Student: The target is a bacterial transcriptional repressor, or one domain of it: MNTDKLYKNALKGCRNTKHRQEIIETLKLFEVPATAEDIYAMFKYLKSSISMSTIYRNLEMLTDKGIVIKTIMMDDNKARYELNREVDKHYIICVKCNKIFPIDHCPIDKIDKNLLNSTGFEITGHKFEIYGYCPDCKKQKPE

The starting design is an 84-residue minibinder: EDFLARILESGNLEEAIEKIAEYIHRMIEEGELSAEDAEELIRALRKLLRTARDYEDRLKIMALIVLGALELRRLREEEEAAAQ

Predicted complex (target, then binder):
């Protein structure tokens, strides 16, 4: 999938800033949705002087343009951001450390289509989240 | 090129990351990093990222990839401007 083509079209007519480009390139490397704090930590190694407020401002603008997907994870209620790749992606979340792990396939294909059709709804989307203990936290369960 | 191969053979990932960072910053600052060099550097850094396990090391490698990608983007924009 060519995500650069999507971003070029969506940003037409918008001011292009160095920080916006840095944020987009950063999000390309995260394999799971990232918090603004994760992004900020990466910028420190870029030796960028970007502020958290600038990161939030750019993330909100990119979300409004459809370039970024903002997700609030129910376990910790923190906003997380990922590039809109126009593919259906799902995650499993550790309830102890809040680490997010991707799932290889979407389970929606296993839902009975006759059941969905009986509702009379035009289906436009779904959300699917799985929670548990990651291997590391499973080993360290306290009493 | 051979620079990256020698660094990767050192076996010390943290030291390798520091040497690559110094190289990239110097080459960009001096205007000596070509588009071809940037592409090769990014490919090597992606290989390195696949093997890194430490969170801090991974962030440092990711930062270097972004730096290379931004420089590559800048160089290609210069090529387009010169062609018009």
């Amino acid at each position: 999938m060519n995500t650069d083509k999507l971003y070029k079209n969506a940003l037409k007519g918008c001011r292009n800033t160095k920080h916006r480009q840095e944020i987009i390139e950063t999000l390309k490397l995260f394999e799971v949705p990232a918090t603004a704090e994760d992004i900020y930590a990466m910028f420190k190694y870029l030796k960028s002087s970007i502020s958290m407020s600038t990161i939030y401002r750019n993330l909100e603008m990119l979300t409004d343009k459809g370039i970024v997907i903002k997700t609030i994870m129910m376990d910790d209620n923190k906003a997380r951001y990922e590039l809109n790749r126009e593919v259906d992606k799902h995650y499993i979340i550790c309830v102890k450390c809040n680490k997010i792990f991707p799932i290889d396939h979407c389970p929606i294909d296993k839902i009975d289509k006759n059941l969905l059709n009986s509702t009379g709804f035009e289906i436009t989307g779904h959300k699917f989240e799985i929670y548990g203990y990651c291997p590391d936290c499973k080993k360290q369960k306290p009493e | 090129e051979d620079f990256l191969a020698r660094i990767l053979e050192s076996g010390n990932l943290e030291e390798a990351i520091e040497k690559i960072a110094e190289y990239i910053h110097r080459m960009i600052e001096e205007g000596e990093l070509s588009a071809e060099d940037a592409e090769e550097l990014i490919r090597a850094l992606r290989k390195l990222l696949r093997t890194a396990r430490d969170y801090e090391d991974r962030l440092k490698i990711m930062a270097l990839i972004v730096l290379g990608a931004l420089e590559l983007r800048r160089l290609r924009e210069e090529e387009e401007a010169a062609a018009q």

How does it sit?

Tutor: Every structure and outcome here is computed, with no experiment to confirm it. The binder's fourth helix lies along the target. Its L59, M62, A63, I65 and V66 cover a largely hydrophobic patch that includes target L29, F30, M42, Y45 and L46, while its A69 and L70 reach the target's polar Q21, E22 and E25.

Student: With E56->V/M62->I, does the binder become less sticky toward the target?

Tutor: No, it is predicted to become stickier, and this becomes the parent sequence for the next round. Position 56 gives up a hydrogen bond to target Y45. Position 62 leaves target M42 but keeps L29 and F30, and binder V66 gains target T26. The less flexible isoleucine may suit this patch, though neither replacement is tested alone.

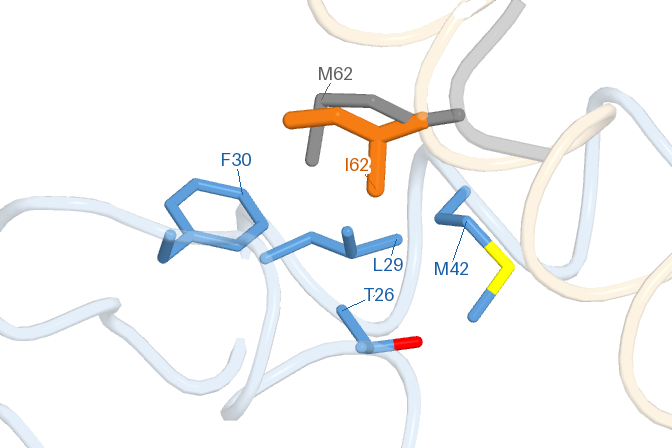
M62->I near target L29, F30 and M42, with the old side chain gray, the new one orange and target residues blue. These views use one predicted model apiece and draw its polar contacts as dashes; the text counts only contacts that most of the models share.

Student: What does L70->M/R73->K do to affinity?

Tutor: It raises predicted affinity, and both replacements are kept. Methionine rests against target Q21 and E22, as leucine does. Lysine only grazes target Q21, giving up arginine's salt bridge to E25 but also its closeness to the target's positive K28. Relief of that repulsion may contribute.

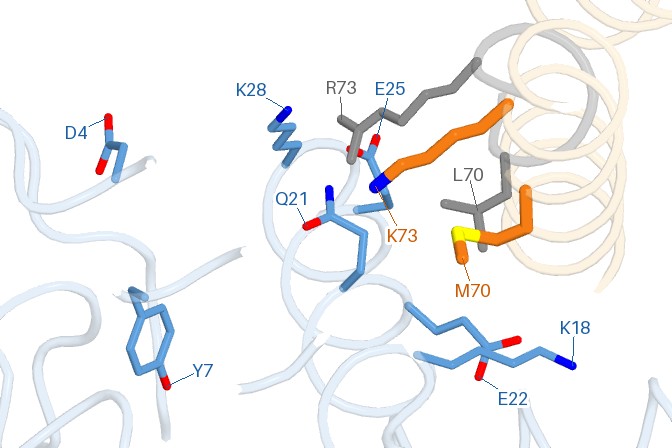
L70->M/R73->K near target Q21, E22, E25 and K28.

Student: Can I17->E/L59->M/L64->F be regarded as beneficial?

Tutor: No, it is modelled as detrimental, so the parent sequence stays. Position 59 shifts from target A41 and M42 to F30 and Y45, while position 64 lets go of Y45. Position 17 skims Y45 either way. The rearranged packing may be the cost, despite gains elsewhere.

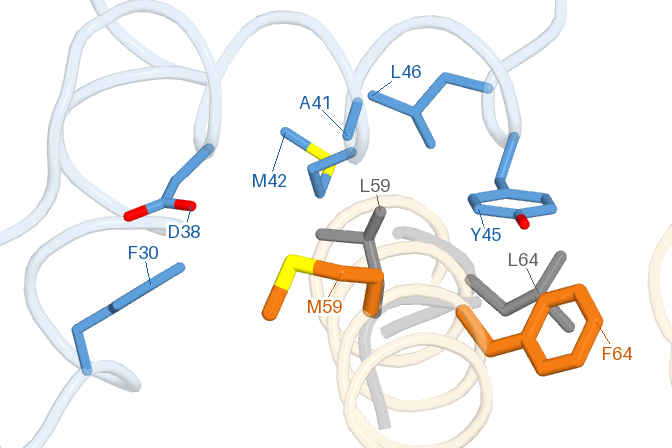
L59->M/L64->F near target F30, A41, M42 and Y45.

Student: Sort R46->I/L59->R/A63->R: stronger binder, weaker binder, or no change?

Tutor: A far weaker binder by prediction, with no reliable placement, so it is dropped. In the parent sequence, L59 and A63 lie against target M42 and its hydrophobic neighbors, where long, charged arginines would probably be hard to bury. Binder R46 only brushes target L29.

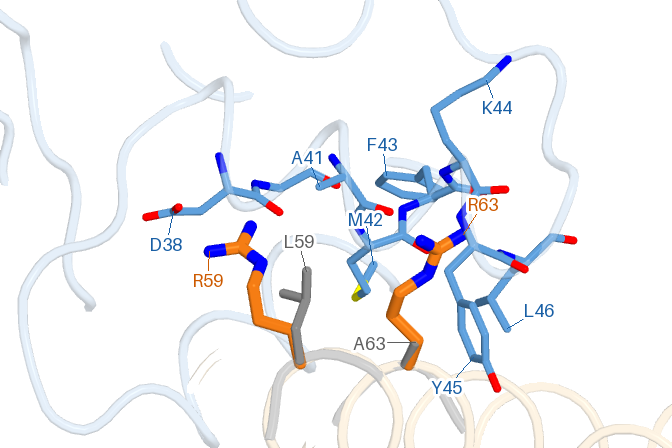
L59->R/A63->R laid onto the parent's pose, near target A41, M42, Y45 and L46.

Student: If we introduce L41->T/A69->T/E71->D, should the binder improve?

Tutor: Yes, improvement is expected, and this becomes the parent sequence. T69 settles against target E25, where A69 by this stage has no stable contact. Binder positions 41 and 71 engage the target neither before nor after, and binder E18 loses a hydrogen bond to target Y45. Threonine's extra reach is a plausible cause, but it is not isolated.

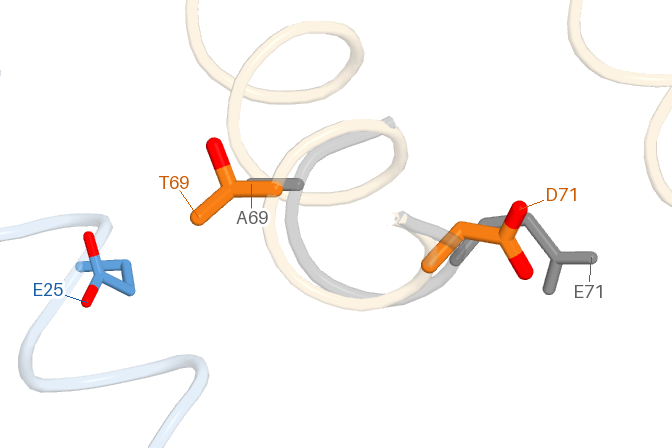
A69->T/E71->D with target E25.

Student: What would you expect from R58->L/K60->R?

Tutor: Expect much weaker binding, so neither is kept. Leucine cannot make R58's salt bridge with target E31. Position 60 stays on target Y45, but binder Y55 loses its packing against target D38, and L59 leaves target A41 and M42. The bridge may anchor this end of the helix.

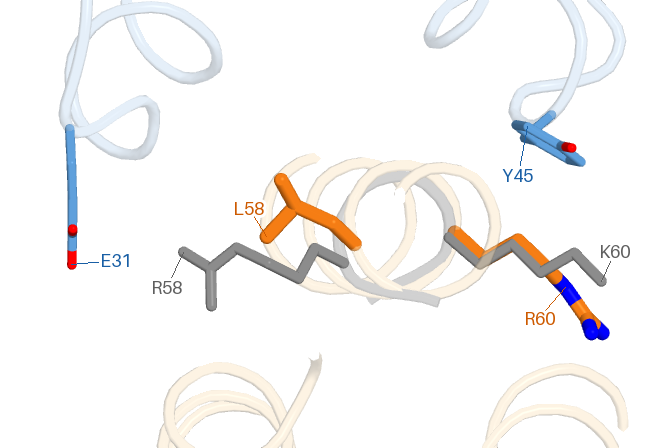
R58->L/K60->R near target E31 and Y45.

Student: With A21->V/I62->V, does the binder become less sticky?

Tutor: Yes, far less sticky in the prediction, and the parent sequence stands. The variant has no dependable bound position. Valine is a carbon short of isoleucine and may cover target L29 and F30 less well, though added bulk at binder position 21, near target Y45, could also matter.

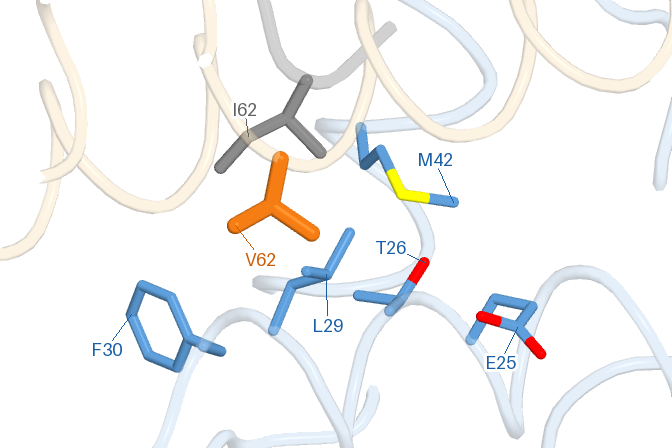
I62->V near target L29 and F30.

Student: What does E30->R/R46->K do to affinity?

Tutor: Nothing meaningful; computed affinity holds steady, and the parent sequence is unchanged. Binder position 30 has no lasting target contact with either charge, and lysine at 46 brushes target L29 just as arginine does.

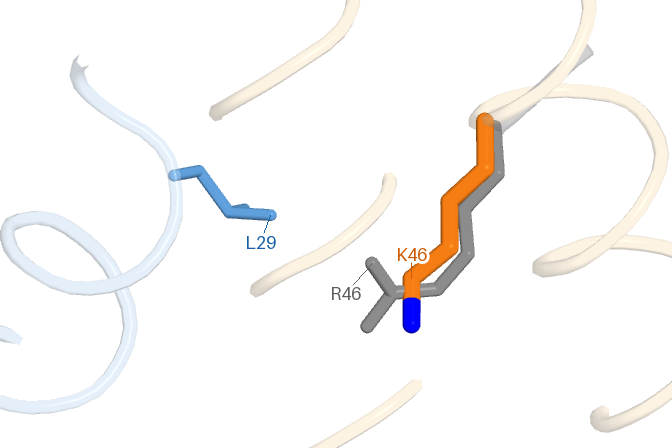
R46->K near target L29.

Student: Can L59->S/K60->W be regarded as beneficial?

Tutor: No, it is predicted to be strongly detrimental and is discarded. No convincing complex forms. Small, polar serine probably cannot replace leucine against target A41 and M42, and tryptophan may crowd target Y45.

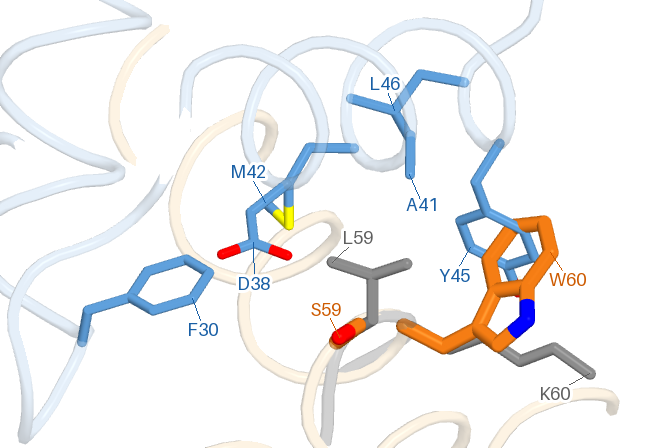
L59->S/K60->W laid onto the parent's pose, near target A41, M42 and Y45.

Student: Which bin takes A21->Y/I62->D/A63->F: stronger, weaker, or no change?

Tutor: Much weaker, as modelled, with no trustworthy placement, so it is set aside. Aspartate would put a charge against target L29 and F30, while rings would replace two small alanines near target Y45. Any of these could disrupt the fit.

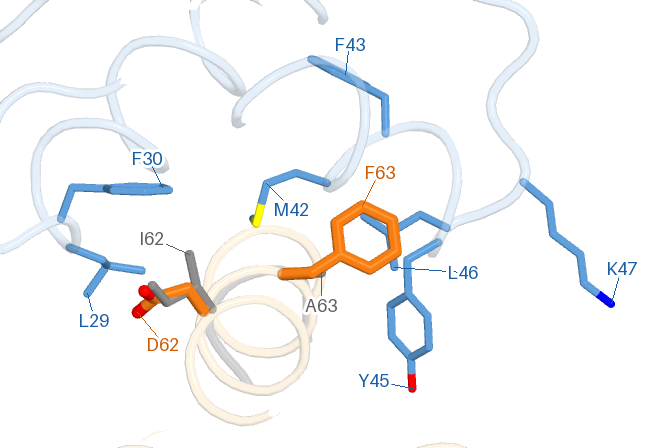
I62->D/A63->F laid onto the parent's pose, near target L29, F30, M42 and Y45.

Student: Should we expect A21->I/H25->M to improve the binder?

Tutor: No, expect a decline, and the parent sequence stays. Both sit on the binder's second helix. Position 21 loses its light touch on target Y45, and position 25 grazes target K47 instead of L46. The harm may be indirect, since binder L59 leaves target M42 and binder L64 leaves Y45.

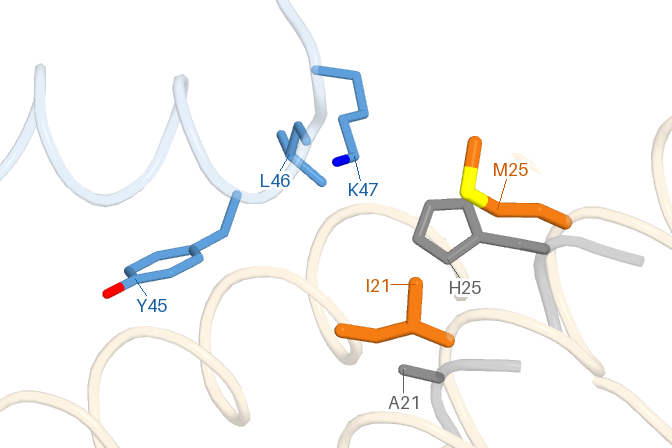
A21->I/H25->M near target Y45, L46 and K47.

Student: What would you expect if A63->M/V66->A were applied?

Tutor: Expect far weaker binding; the variant finds no reliable seat and is dropped. A63 nestles against target M42, Y45 and L46, where methionine may be too large. Shrinking V66 would probably thin the packing on target E22, E25 and T26.

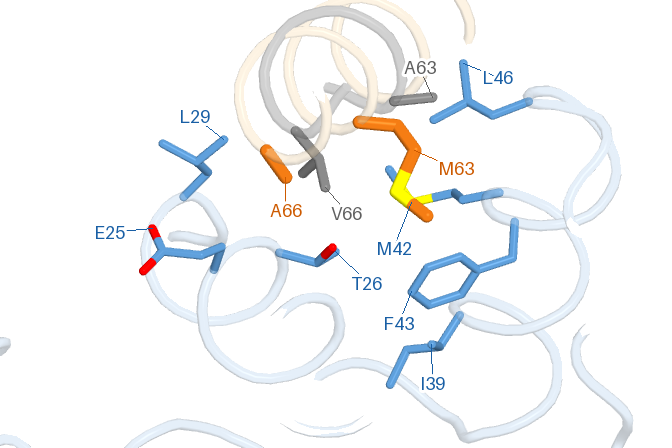
A63->M/V66->A near target E25, T26, M42 and L46.

Student: Does R46->W/L67->V/M70->K make the binder less sticky?

Tutor: Yes, it is predicted to be much less sticky and is not kept. Its placement is uncertain, so only the parent's contacts offer clues. Valine may fall short of target L46, which L67 reaches. Lysine at 70 would bring a positive charge near target K18, and tryptophan adds bulk near target L29.

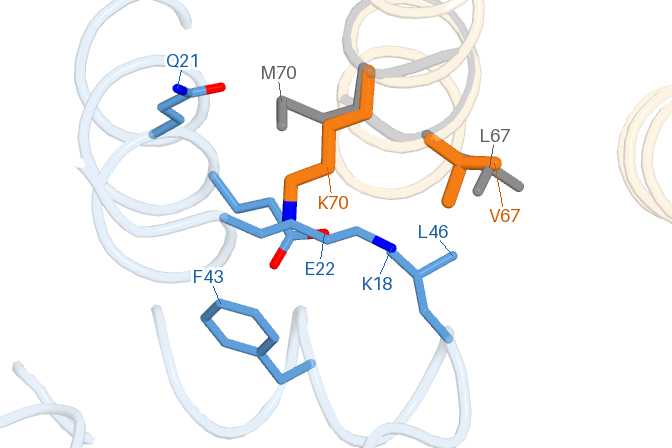
L67->V/M70->K laid onto the parent's pose, near target K18, Q21, E22 and L46.

Student: What does R46->K/Y55->H do to affinity?

Tutor: Predicted affinity holds about steady, so the parent sequence remains. Histidine preserves tyrosine's hydrogen bond to target D38, which may be why it is tolerated. Position 46 loses only a faint contact with target L29, and binder L59 shifts from target A41 and M42 to D38.

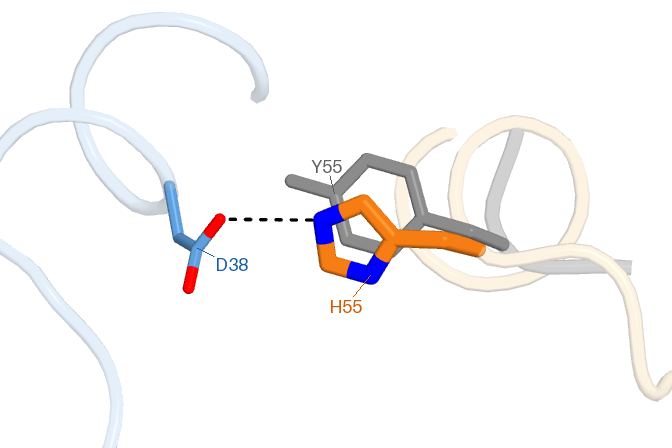
Y55->H near target D38.

Student: Is L59->M/K60->Y beneficial for engaging the target?

Tutor: No, it is computed to be detrimental and is left behind. M59 keeps target A41 and M42 and adds F30 and Y45, and Y60 stays on Y45. However, binder Y55 and L64 lose their packing on target D38 and Y45, respectively. One residue's wider reach may come at its neighbors' expense.

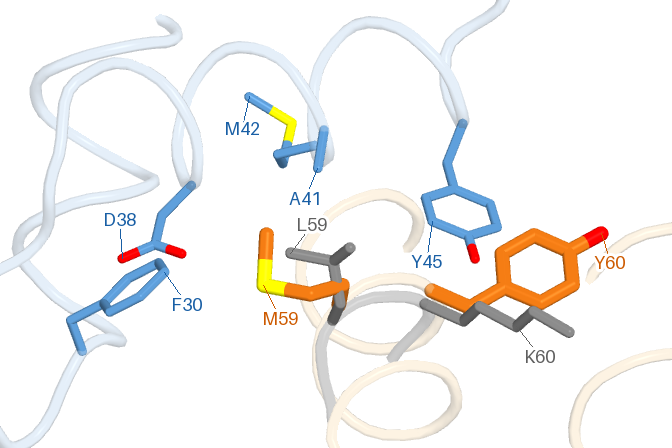
L59->M/K60->Y near target F30, A41, M42 and Y45.

Student: How would you sort M27->R/I62->M/T69->I: stronger, weaker, or no change?

Tutor: Weaker, by prediction, and the parent sequence holds. Position 62 still meets target L29 and F30, 69 still meets target E25, and 27 has no stable contact, so those contacts do not explain it. Binder Y55, L64 and V66 each lose some packing, suggesting a shifted helix.

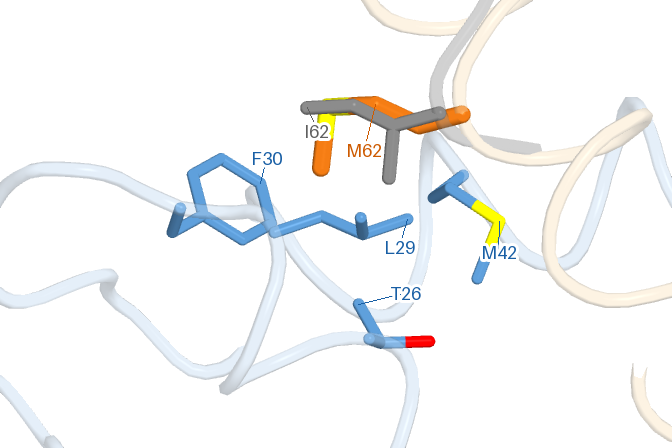
I62->M near target T26, L29 and F30.

Student: If we introduce K60->E/L67->G, should the binder improve?

Tutor: No, a decline is expected, and neither is carried forward. E60 still leans on target Y45, but G67 hardly reaches target L46, and binder Y55 and L59 lose some of their usual packing. Glycine removes a hydrophobic side chain and may loosen the helix, though the charge reversal could contribute.

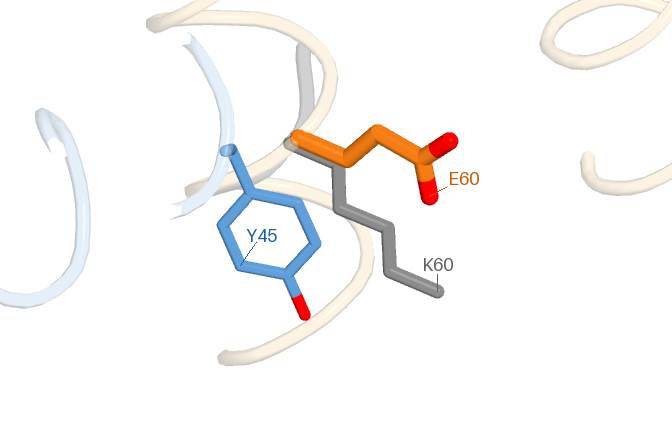
K60->E near target Y45.

Student: What would you expect from R58->K/A63->Y/M70->H?

Tutor: Expect far weaker binding, with no credible docking, so it is dropped. Tyrosine probably overfills A63's space against target M42, Y45 and L46. The other replacements could disturb the bridge to target E31 and the packing on target K18, Q21 and E22.

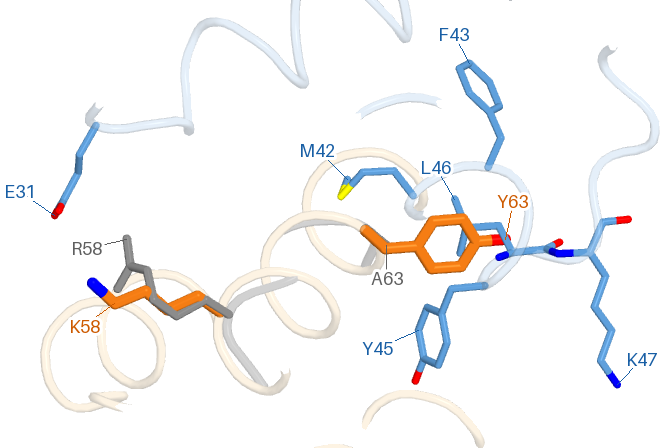
R58->K/A63->Y laid onto the parent's pose, near target E31, M42, Y45 and L46.

Student: Which design comes out best overall?

Tutor: The one from the fifth round, predicted to bind far better than the start. It carries L41->T/E56->V/M62->I/A69->T/L70->M/E71->D/R73->K: EDFLARILESGNLEEAIEKIAEYIHRMIEEGELSAEDAEETIRALRKLLRTARDYVDRLKIIALIVLGTMDLKRLREEEEAAAQ

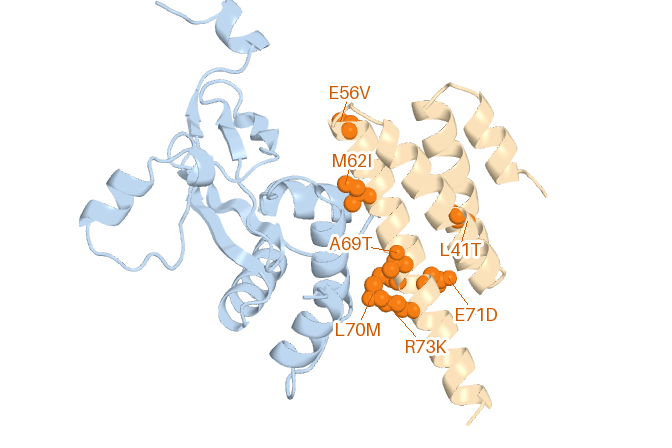
The final complex, with the target pale blue, the binder pale orange and side chains that differ from the start as orange spheres.

Student: What does this target want from a binder?

Tutor: The predictions favor one helix with a closely fitted hydrophobic center: binder L59 on target A41 and M42, I62 on L29 and F30, I65 on L29, L67 on L46, and a small A63 against M42, Y45 and L46. Binder K60 and L64 also lean on target Y45.

At one end, they favor arginine at 58 for target E31 and a hydrogen-bonding tyrosine or histidine at 55 for target D38. At the other, uncharged V66, T69 and M70 lie along the target helix from K18 to T26, and in the final complex K73 forms a salt bridge with target E25.

Because replacements come in groups, each preference is an inference. Still, the predictions go against every variant that enlarges A63, replaces L59 or I62, shrinks V66 or L67, or gives up R58, and they argue especially for keeping charge and extra bulk out of the hydrophobic center.